# A nanobody against a Larkinella HEPN domain-containing protein

Our target was a HEPN domain-containing protein from Larkinella: MFESIRSYFRLNRLAKAIYEAQQNQYPTFVQAAQACHKLIRKTRKDYSIVKHQQDEVYWVVRAKSAKALAQEGHTIL

We started from this nanobody, numbered sequentially along the chain: QVQLVESGGALVQPGGSLRLSCAASGFTFGVALMRWYRQAPGKEREWVAGMLSLDGSTSYEDSVKGRFTISRDDARNTVYLQMNSLKPEDTAVYYCNVQSRSRYWGQGTQVTVSS

Predicted starting complex, target first:
């Protein structure tokens, strides 16, 4: 039961992280870096760039989402 | 290899100023996000300021806007954080971060603001 509860919260955080990543997906690091900076300027909050573990895909997401994606094997740049 | 070395942290009185430096080696400024973070004892590390190397545009966390200025010297391959009107709540270890195709961190420099 304790392990099932931990798995539930982990999956929920992961689902939210994937949704955020899909809204801010870029094919090159250059595009992701420009988008990340623009988003930081607009929101006045920090964002991270995460590279997909297999594909040449870059996500721009908040720190909690970046951590969740990294736990699934993706790389925080 | 990229290497980042921060310096300039010190003990200062409230209202004082400091300039932090982050000397980079092992890369030339191309496309990178250059950022300053800080971490106070018992707290999560938080973002402070950032700059996109490509065009020099800057960004600031709300509590430091108007007091802190991020800048760079391309000839010295160095990023700066000018901190003015320092407050006790600015007390932290300050970290330089460069995010290019890889992510690089410095070891940090201690800033203490106390009477």
């Amino acid at each position: 039961m304790f392990e099932s509860i931990r798995s539930y919260f982990r999956l929920n955080r992961l689902a939210k992280a994937i949704y955020e990543a899909q809204q801010n997906q870029y094919p090159t690091f250059v595009q992701a870096a420009q988008a990340c900076h623009k988003l930081i300027r607009k929101t006045r909050k920090d964002y991270s760039i995460v590279k997909h573990q297999q594909d040449e895909v870059y996500w721009v997401v908040r720190a909690k989402s970046a951590k969740a994606l990294a736990q699934e094997g993706h790389t925080i740049l | 290899q990229v290497q980042l070395v921060e310096s300039g942290g010190a003990l200062v009185q409230p209202g004082g100023s400091l300039r932090l430096s982050c000397a980079a080696s092992g890369f030339t400024f191309g496309v990178a996000l250059m950022r300053w973070y800080r971490q106070a004892p018992g707290k999560e590390r938080e973002w402070v300021a950032g700059m996109l190397s490509l065009d020099g545009s800057t960004s600031y966390e709300d509590s430091v806007k108007g007091r802190f200025t991020i800048s760079r010297d391309d000839a010295r391959n160095t990023v700066y954080l000018q901190m003015n009107s320092l407050k006790p709540e600015d007390t932290a270890v300050y970290y330089c971060n460069v995010q290019s195709r890889s992510r690089y961190w410095g070891q940090g420099t201690q800033v203490t603001v106390s009477s």

Every structure and outcome here came from computation, and none was confirmed by experiment.

## CDR2, CDR3 and the target surfaces facing them

Let's begin with Ser57→His in the binder's CDR2, where serine hydrogen-bonded to the target's His37 through both backbone and side chain. With this swap introduced, the predicted verdict for binding was severe impairment. No reliable complex emerged, perhaps because the ring needed more room than serine had.

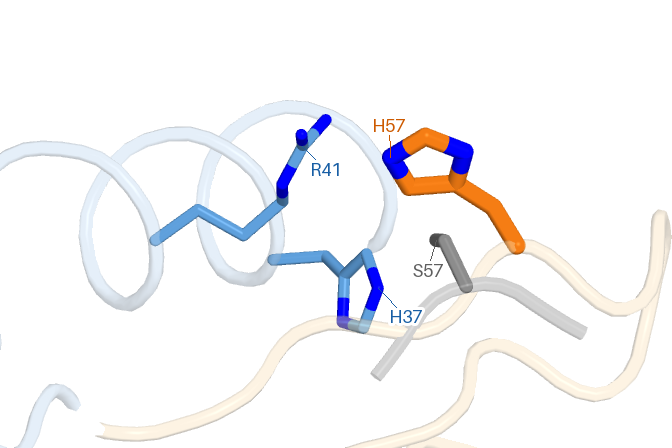
Ser57→His beside the target's His37 and Arg41, with the old side chain gray, the new one orange and target residues blue. Dashes in these pictures mark polar contacts in a single prediction; some don't hold up in repeat predictions, and the text doesn't count them.

Next came Gln99→Met in CDR3. Glutamine lay against the target's Ile49 and Leu77 and hydrogen-bonded to the Leu77 backbone. Looking at this swap, the predicted binding verdict was favorable, and Met99 was carried forward. Methionine gave up the hydrogen bond but kept both neighbors, so a flexible, nonpolar chain probably suited this greasy patch better.

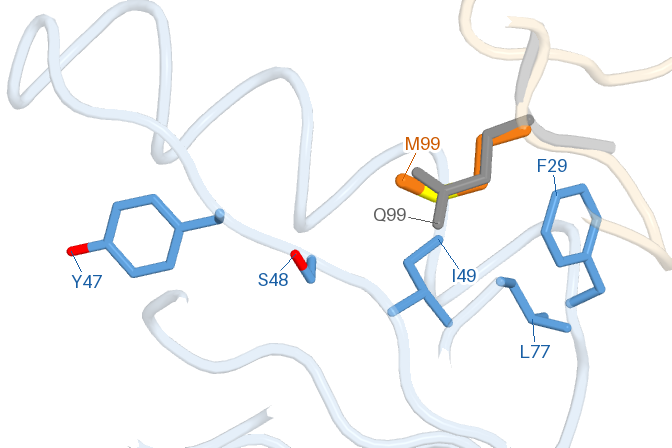
Gln99→Met near the target's Ile49 and Leu77.

We then had Ser59→Thr + Ser100→Gly. Ser59 rested on the target's Arg41, while Ser100 only brushed its Phe29 and Leu77. What was modeled here appeared to impair binding. Thr59 added the target's Ile40 and Met99 reached its Ser48, but the binder lost Thr58's backbone hydrogen bond to Arg41, Val31's contact with Phe29 and Arg103's with Leu77. Those losses may have outweighed the gains, though neither swap was isolated.

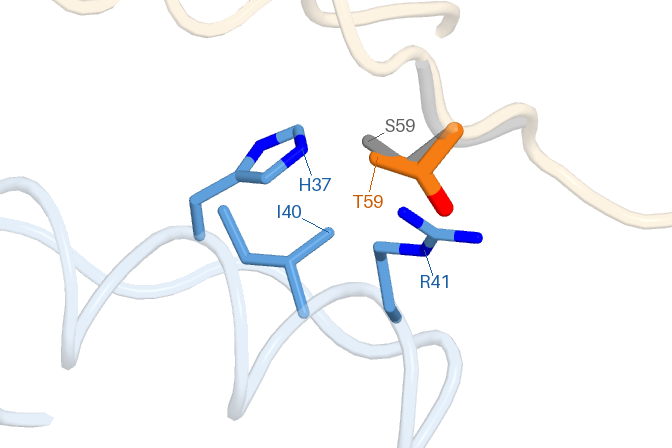
Ser59→Thr with the target's His37, Ile40 and Arg41.

Gly50→Lys changed a CDR2 glycine that just grazed the target's His37. Against the best design so far, the variant was at a large predicted disadvantage. It found no dependable docking position, possibly because a long, charged chain could not fit where there had been no side chain.

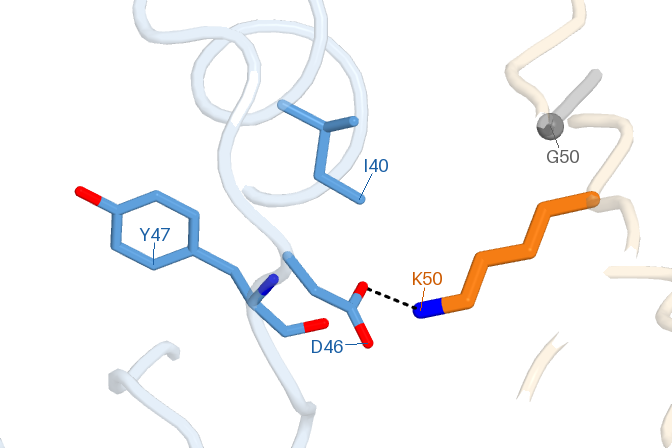
Gly50→Lys near the target's Ile40, Asp46 and Tyr47.

## CDR1, CDR3 and their target neighbors

Arg101→Tyr replaced a CDR3 residue in only faint contact with the target's Phe29 and Leu77. With tyrosine introduced, the predicted verdict was weaker binding. The new ring did settle against Phe29, so the contacts did not explain the decline.

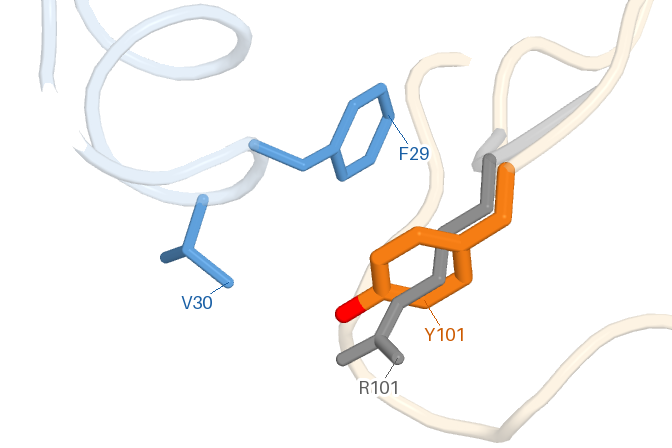
Arg101→Tyr beside the target's Phe29 and Val30.

Now consider Arg35→Tyr + Met99→Val. Arg35, in CDR1, formed a salt bridge with the target's Asp46 and a hydrogen bond to its Tyr47 backbone, while Met99 covered Ile49 and Leu77. For this pair, the computed binding verdict was strongly unfavorable. The complex could not be placed with confidence. Tyrosine cannot make that salt bridge and valine has less reach than methionine, so either could have been responsible.

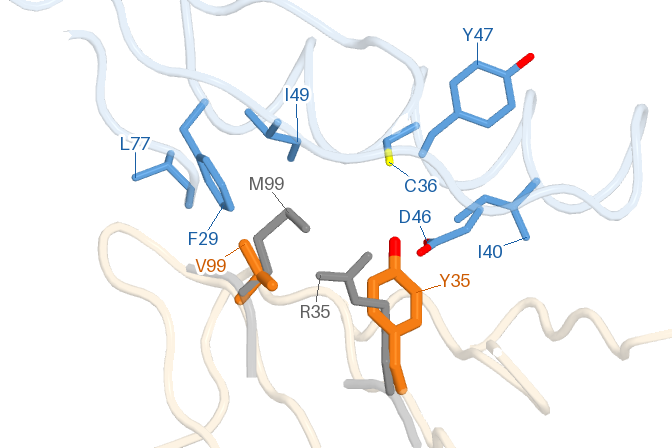
Arg35→Tyr + Met99→Val among the target's Asp46, Tyr47, Ile49 and Leu77.

In Val31→Phe + Arg101→Trp, the old CDR1 valine sat against the target's Phe29 and Val30, and the arginine skimmed Phe29 and Leu77. As modeled, the pair appeared to impair binding greatly. No trustworthy arrangement resulted, and two large rings may have crowded the same end of the target's helix.

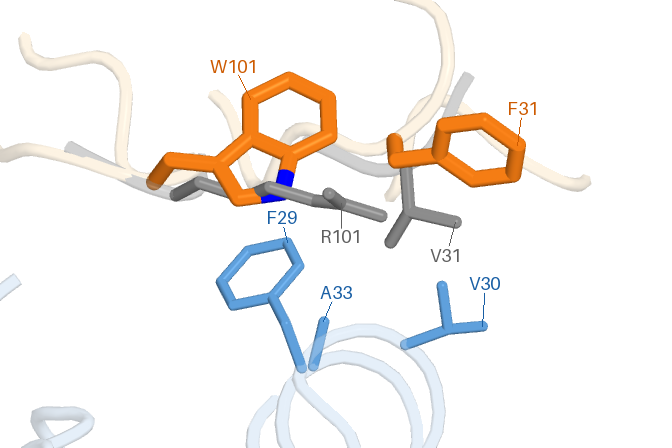
Val31→Phe + Arg101→Trp by the target's Phe29, Val30 and Ala33.

Ser100→Leu enlarged a CDR3 residue that hardly met the target's Phe29 and Leu77. In predicted binding, the best design so far held a wide advantage. The variant had no well-defined bound position. Despite those hydrophobic neighbors, leucine may have lacked room or disturbed the loop.

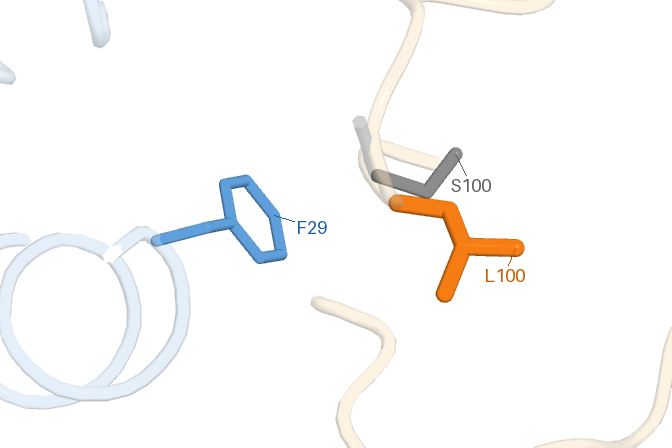
Ser100→Leu near the target's Phe29.

## The helix face around His37 and Arg41

That brings us to Leu33→His + Ser59→Phe. The binder's Leu33 nestled against the target's Cys36 and His37, and Ser59 against its Arg41. With both introduced, the predicted verdict was a steep loss of binding. The docking became uncertain, which could reflect a polar ring at 33, excess bulk at 59, or both.

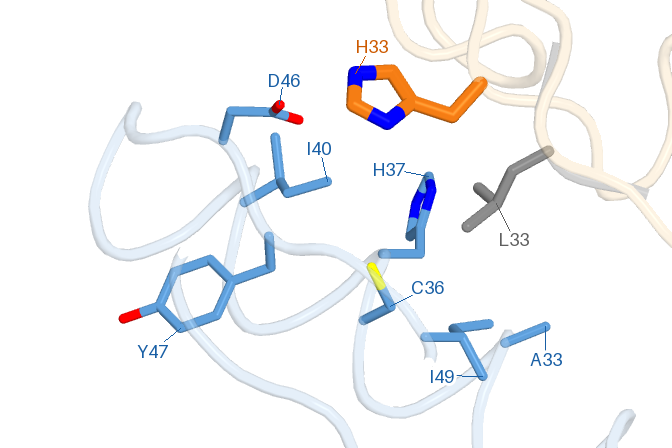
Leu33→His among the target's Cys36, His37 and Ile40.

Leu54→Thr + Arg101→His changed a CDR2 leucine touching the target's Gln34 and the arginine at the fringe of Phe29 and Leu77. Looking at these swaps, the predicted binding verdict was unfavorable. His101 leaned on Phe29, but Thr54 kept no stable contact with the target. The lost leucine contact, the lost arginine or both may have mattered.

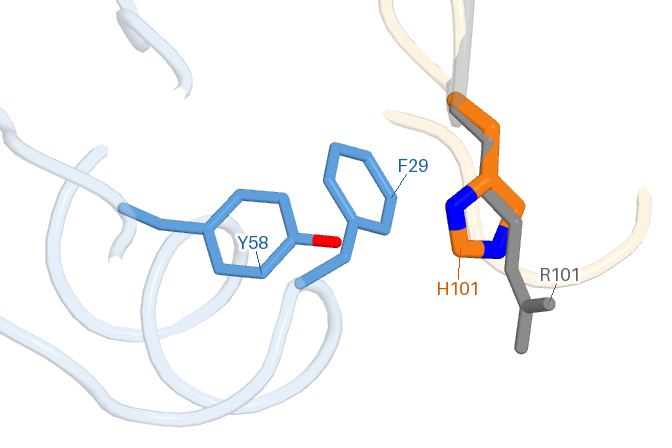
Arg101→His near the target's Phe29 and Tyr58.

Leu52→Ile + Ser57→Thr put two beta-branched residues into CDR2. Leu52 had touched the target's Ala33, Gln34 and His37, and Ser57 had hydrogen-bonded to His37. What was modeled here appeared to enhance binding greatly, and both swaps were carried forward.

The whole nanobody shifted. Ile52 now lay across the target's His37, Ile40 and Arg41, and Thr57 met its Arg44. The binder's Ala32 gained a backbone hydrogen bond to His37, its Leu33 traded Cys36 for Ile40, and its framework Glu44 formed a salt bridge with the target's Lys67. The binder's Val31 left Phe29 and Val30. The gain probably came from this new seating as a whole, and we could not credit either swap alone.

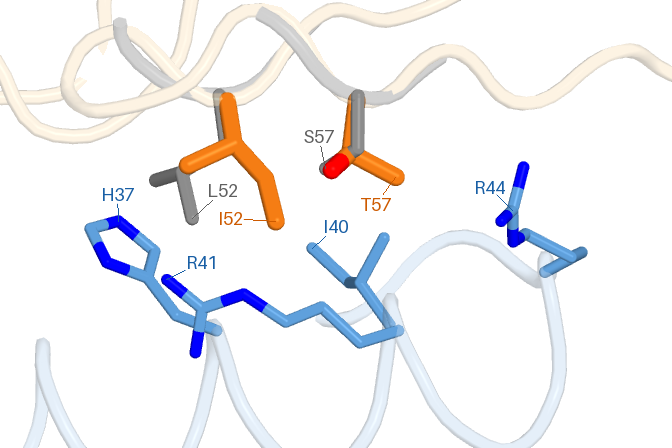
Leu52→Ile + Ser57→Thr, with the two binders superimposed, against the target's His37, Ile40, Arg41 and Arg44.

## The contacts at Arg44, Phe29 and Leu77

Arg101→Asp + Arg103→Gly removed two positive charges from CDR3. Arg101 now rested on the target's Phe29, and Arg103 on its Ile76 and Leu77. Against the best design so far, the variant fell far behind in predicted binding. Asp101 still met Phe29, and the binder added contacts from Thr57 to Arg41 and Met99 to Cys36, but Gly103 only grazed Leu77. Uncovering the hydrophobic pair, or changing the loop's charge, may have been costly.

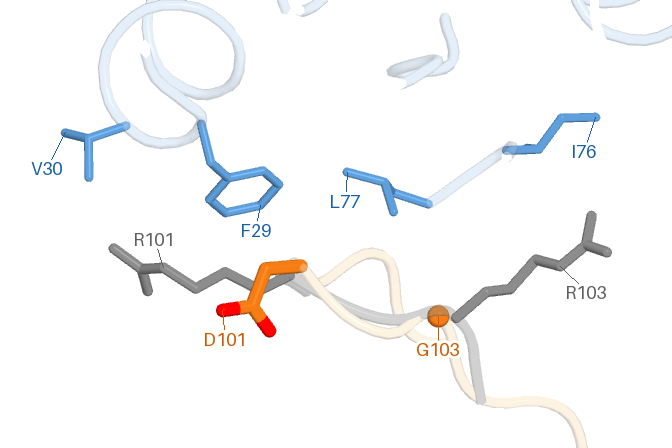
Arg101→Asp + Arg103→Gly with the target's Phe29, Ile76 and Leu77.

Back in CDR2, Ile52→Val + Thr57→Asn altered the isoleucine spanning the target's His37, Ile40 and Arg41 and the threonine on its Arg44. With these introduced, the predicted verdict was severe impairment. No convincing complex formed. Valine is a carbon shorter and asparagine lacks threonine's beta branch, so either might have undermined the fit.

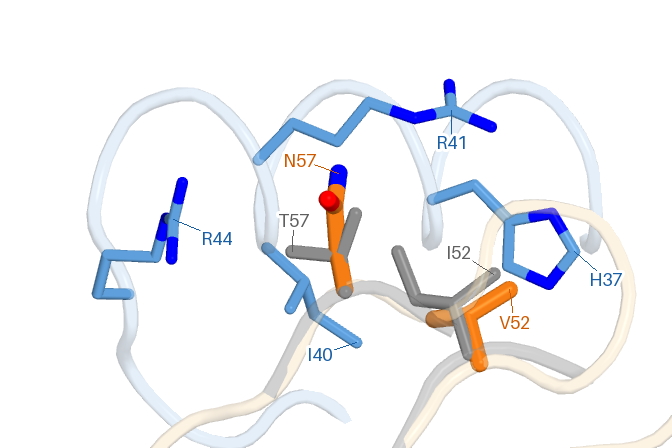
Ile52→Val + Thr57→Asn, overlaid on the earlier complex, by the target's His37, Ile40, Arg41 and Arg44.

Thr57→Val + Ser102→Asp again changed the contact with the target's Arg44, along with a CDR3 serine that brushed its Leu77. For these swaps, the computed binding verdict was strongly unfavorable. Val57 touched Arg41 instead, and Asp102 stayed peripheral. The binder's Tyr37 gained a hydrogen bond to the target's Asp46, but Ala32 lost its bond to His37 and Met99 lost Ser48. Valine has threonine's shape, so the missing hydroxyl or the added negative charge may have unsettled the interface.

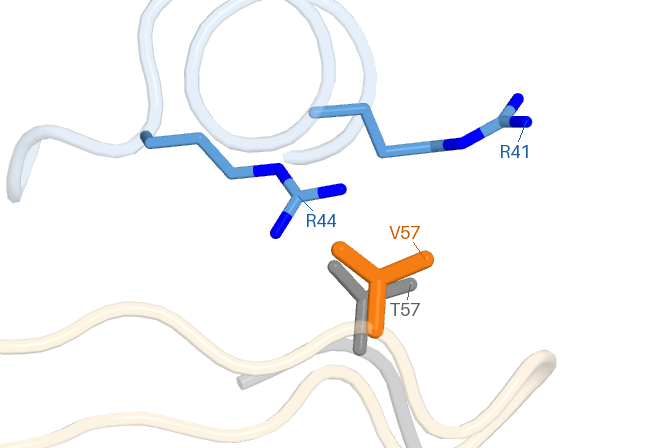
Thr57→Val beside the target's Arg41 and Arg44.

Thr57→Ala + Arg103→Gln shortened the side chains lying on the target's Arg44 and on its Ile76 and Leu77. As modeled, the pair appeared to weaken binding sharply. The binder's placement became unreliable, perhaps because of reduced coverage at one or both sites.

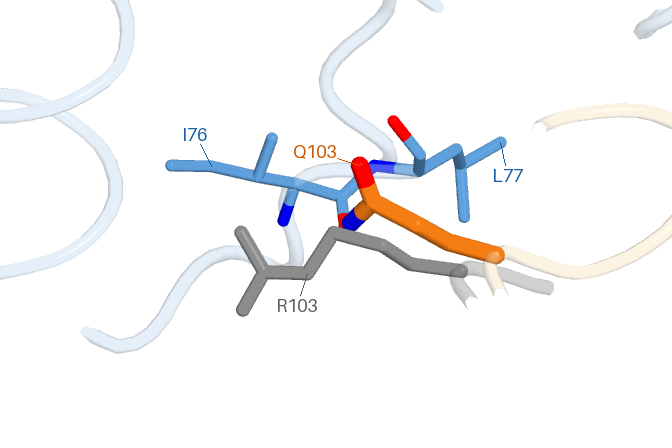
Arg103→Gln, overlaid on the earlier complex, near the target's Ile76 and Leu77.

Arg101→Leu changed only the residue resting on the target's Phe29. In predicted binding, the advantage went heavily to the best design so far. The variant gave no credible bound structure. Since tyrosine had also fallen short here, arginine's charge or long, flexible reach probably offered something that hydrophobic contact alone did not.

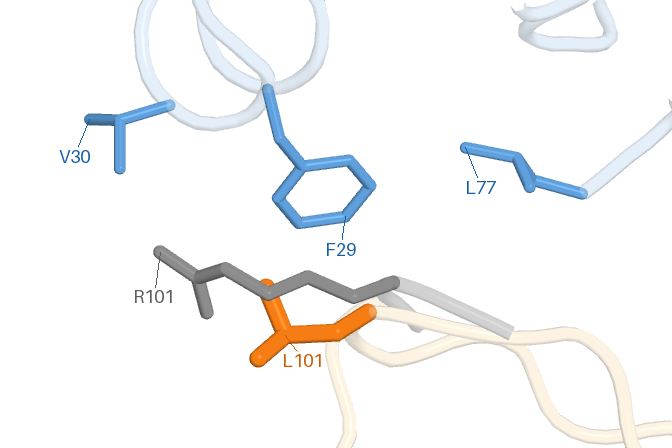
Arg101→Leu, overlaid on the earlier complex, near the target's Phe29, Val30 and Leu77.

## What this target wants from a binder

The best design overall carried Leu52→Ile + Ser57→Thr + Gln99→Met. Its interface was modeled with confidence, and its predicted binding was far better than at the start.

Its sequence was: QVQLVESGGALVQPGGSLRLSCAASGFTFGVALMRWYRQAPGKEREWVAGMISLDGTTSYEDSVKGRFTISRDDARNTVYLQMNSLKPEDTAVYYCNVMSRSRYWGQGTQVTVSS

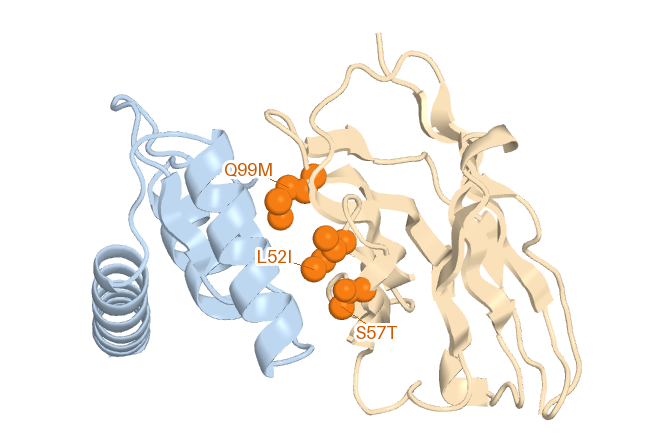
The final complex, with the target pale blue, the binder pale orange and the changed side chains as orange spheres.

The predictions favored aliphatic side chains on the target's helix, with the binder's Ile52 across His37, Ile40 and Arg41 and its Leu33 on Ile40. Beside them, the small Thr57 and Ser59 met the target's Arg44. On the target's Ser48, Ile49 and Leu77, they favored a flexible, nonpolar methionine at 99, with the binder's long arginines at 101 and 103 covering Phe29 and the Ile76 and Leu77 pair.

Charge pairing completed the modeled interface: the binder's Arg35, Asp55 and Glu44 matched the target's Asp46, Arg41 and Lys67, respectively. Backbone hydrogen bonds ran from the binder's Ala32 to His37 and from its Thr58 to Arg44.

The predictions argued against lysine at binder position 50, histidine at 57, leucine at 100 and replacing Arg101. Shortening Arg103 or adding acids to CDR3 also fared poorly, though only paired swaps tested those changes.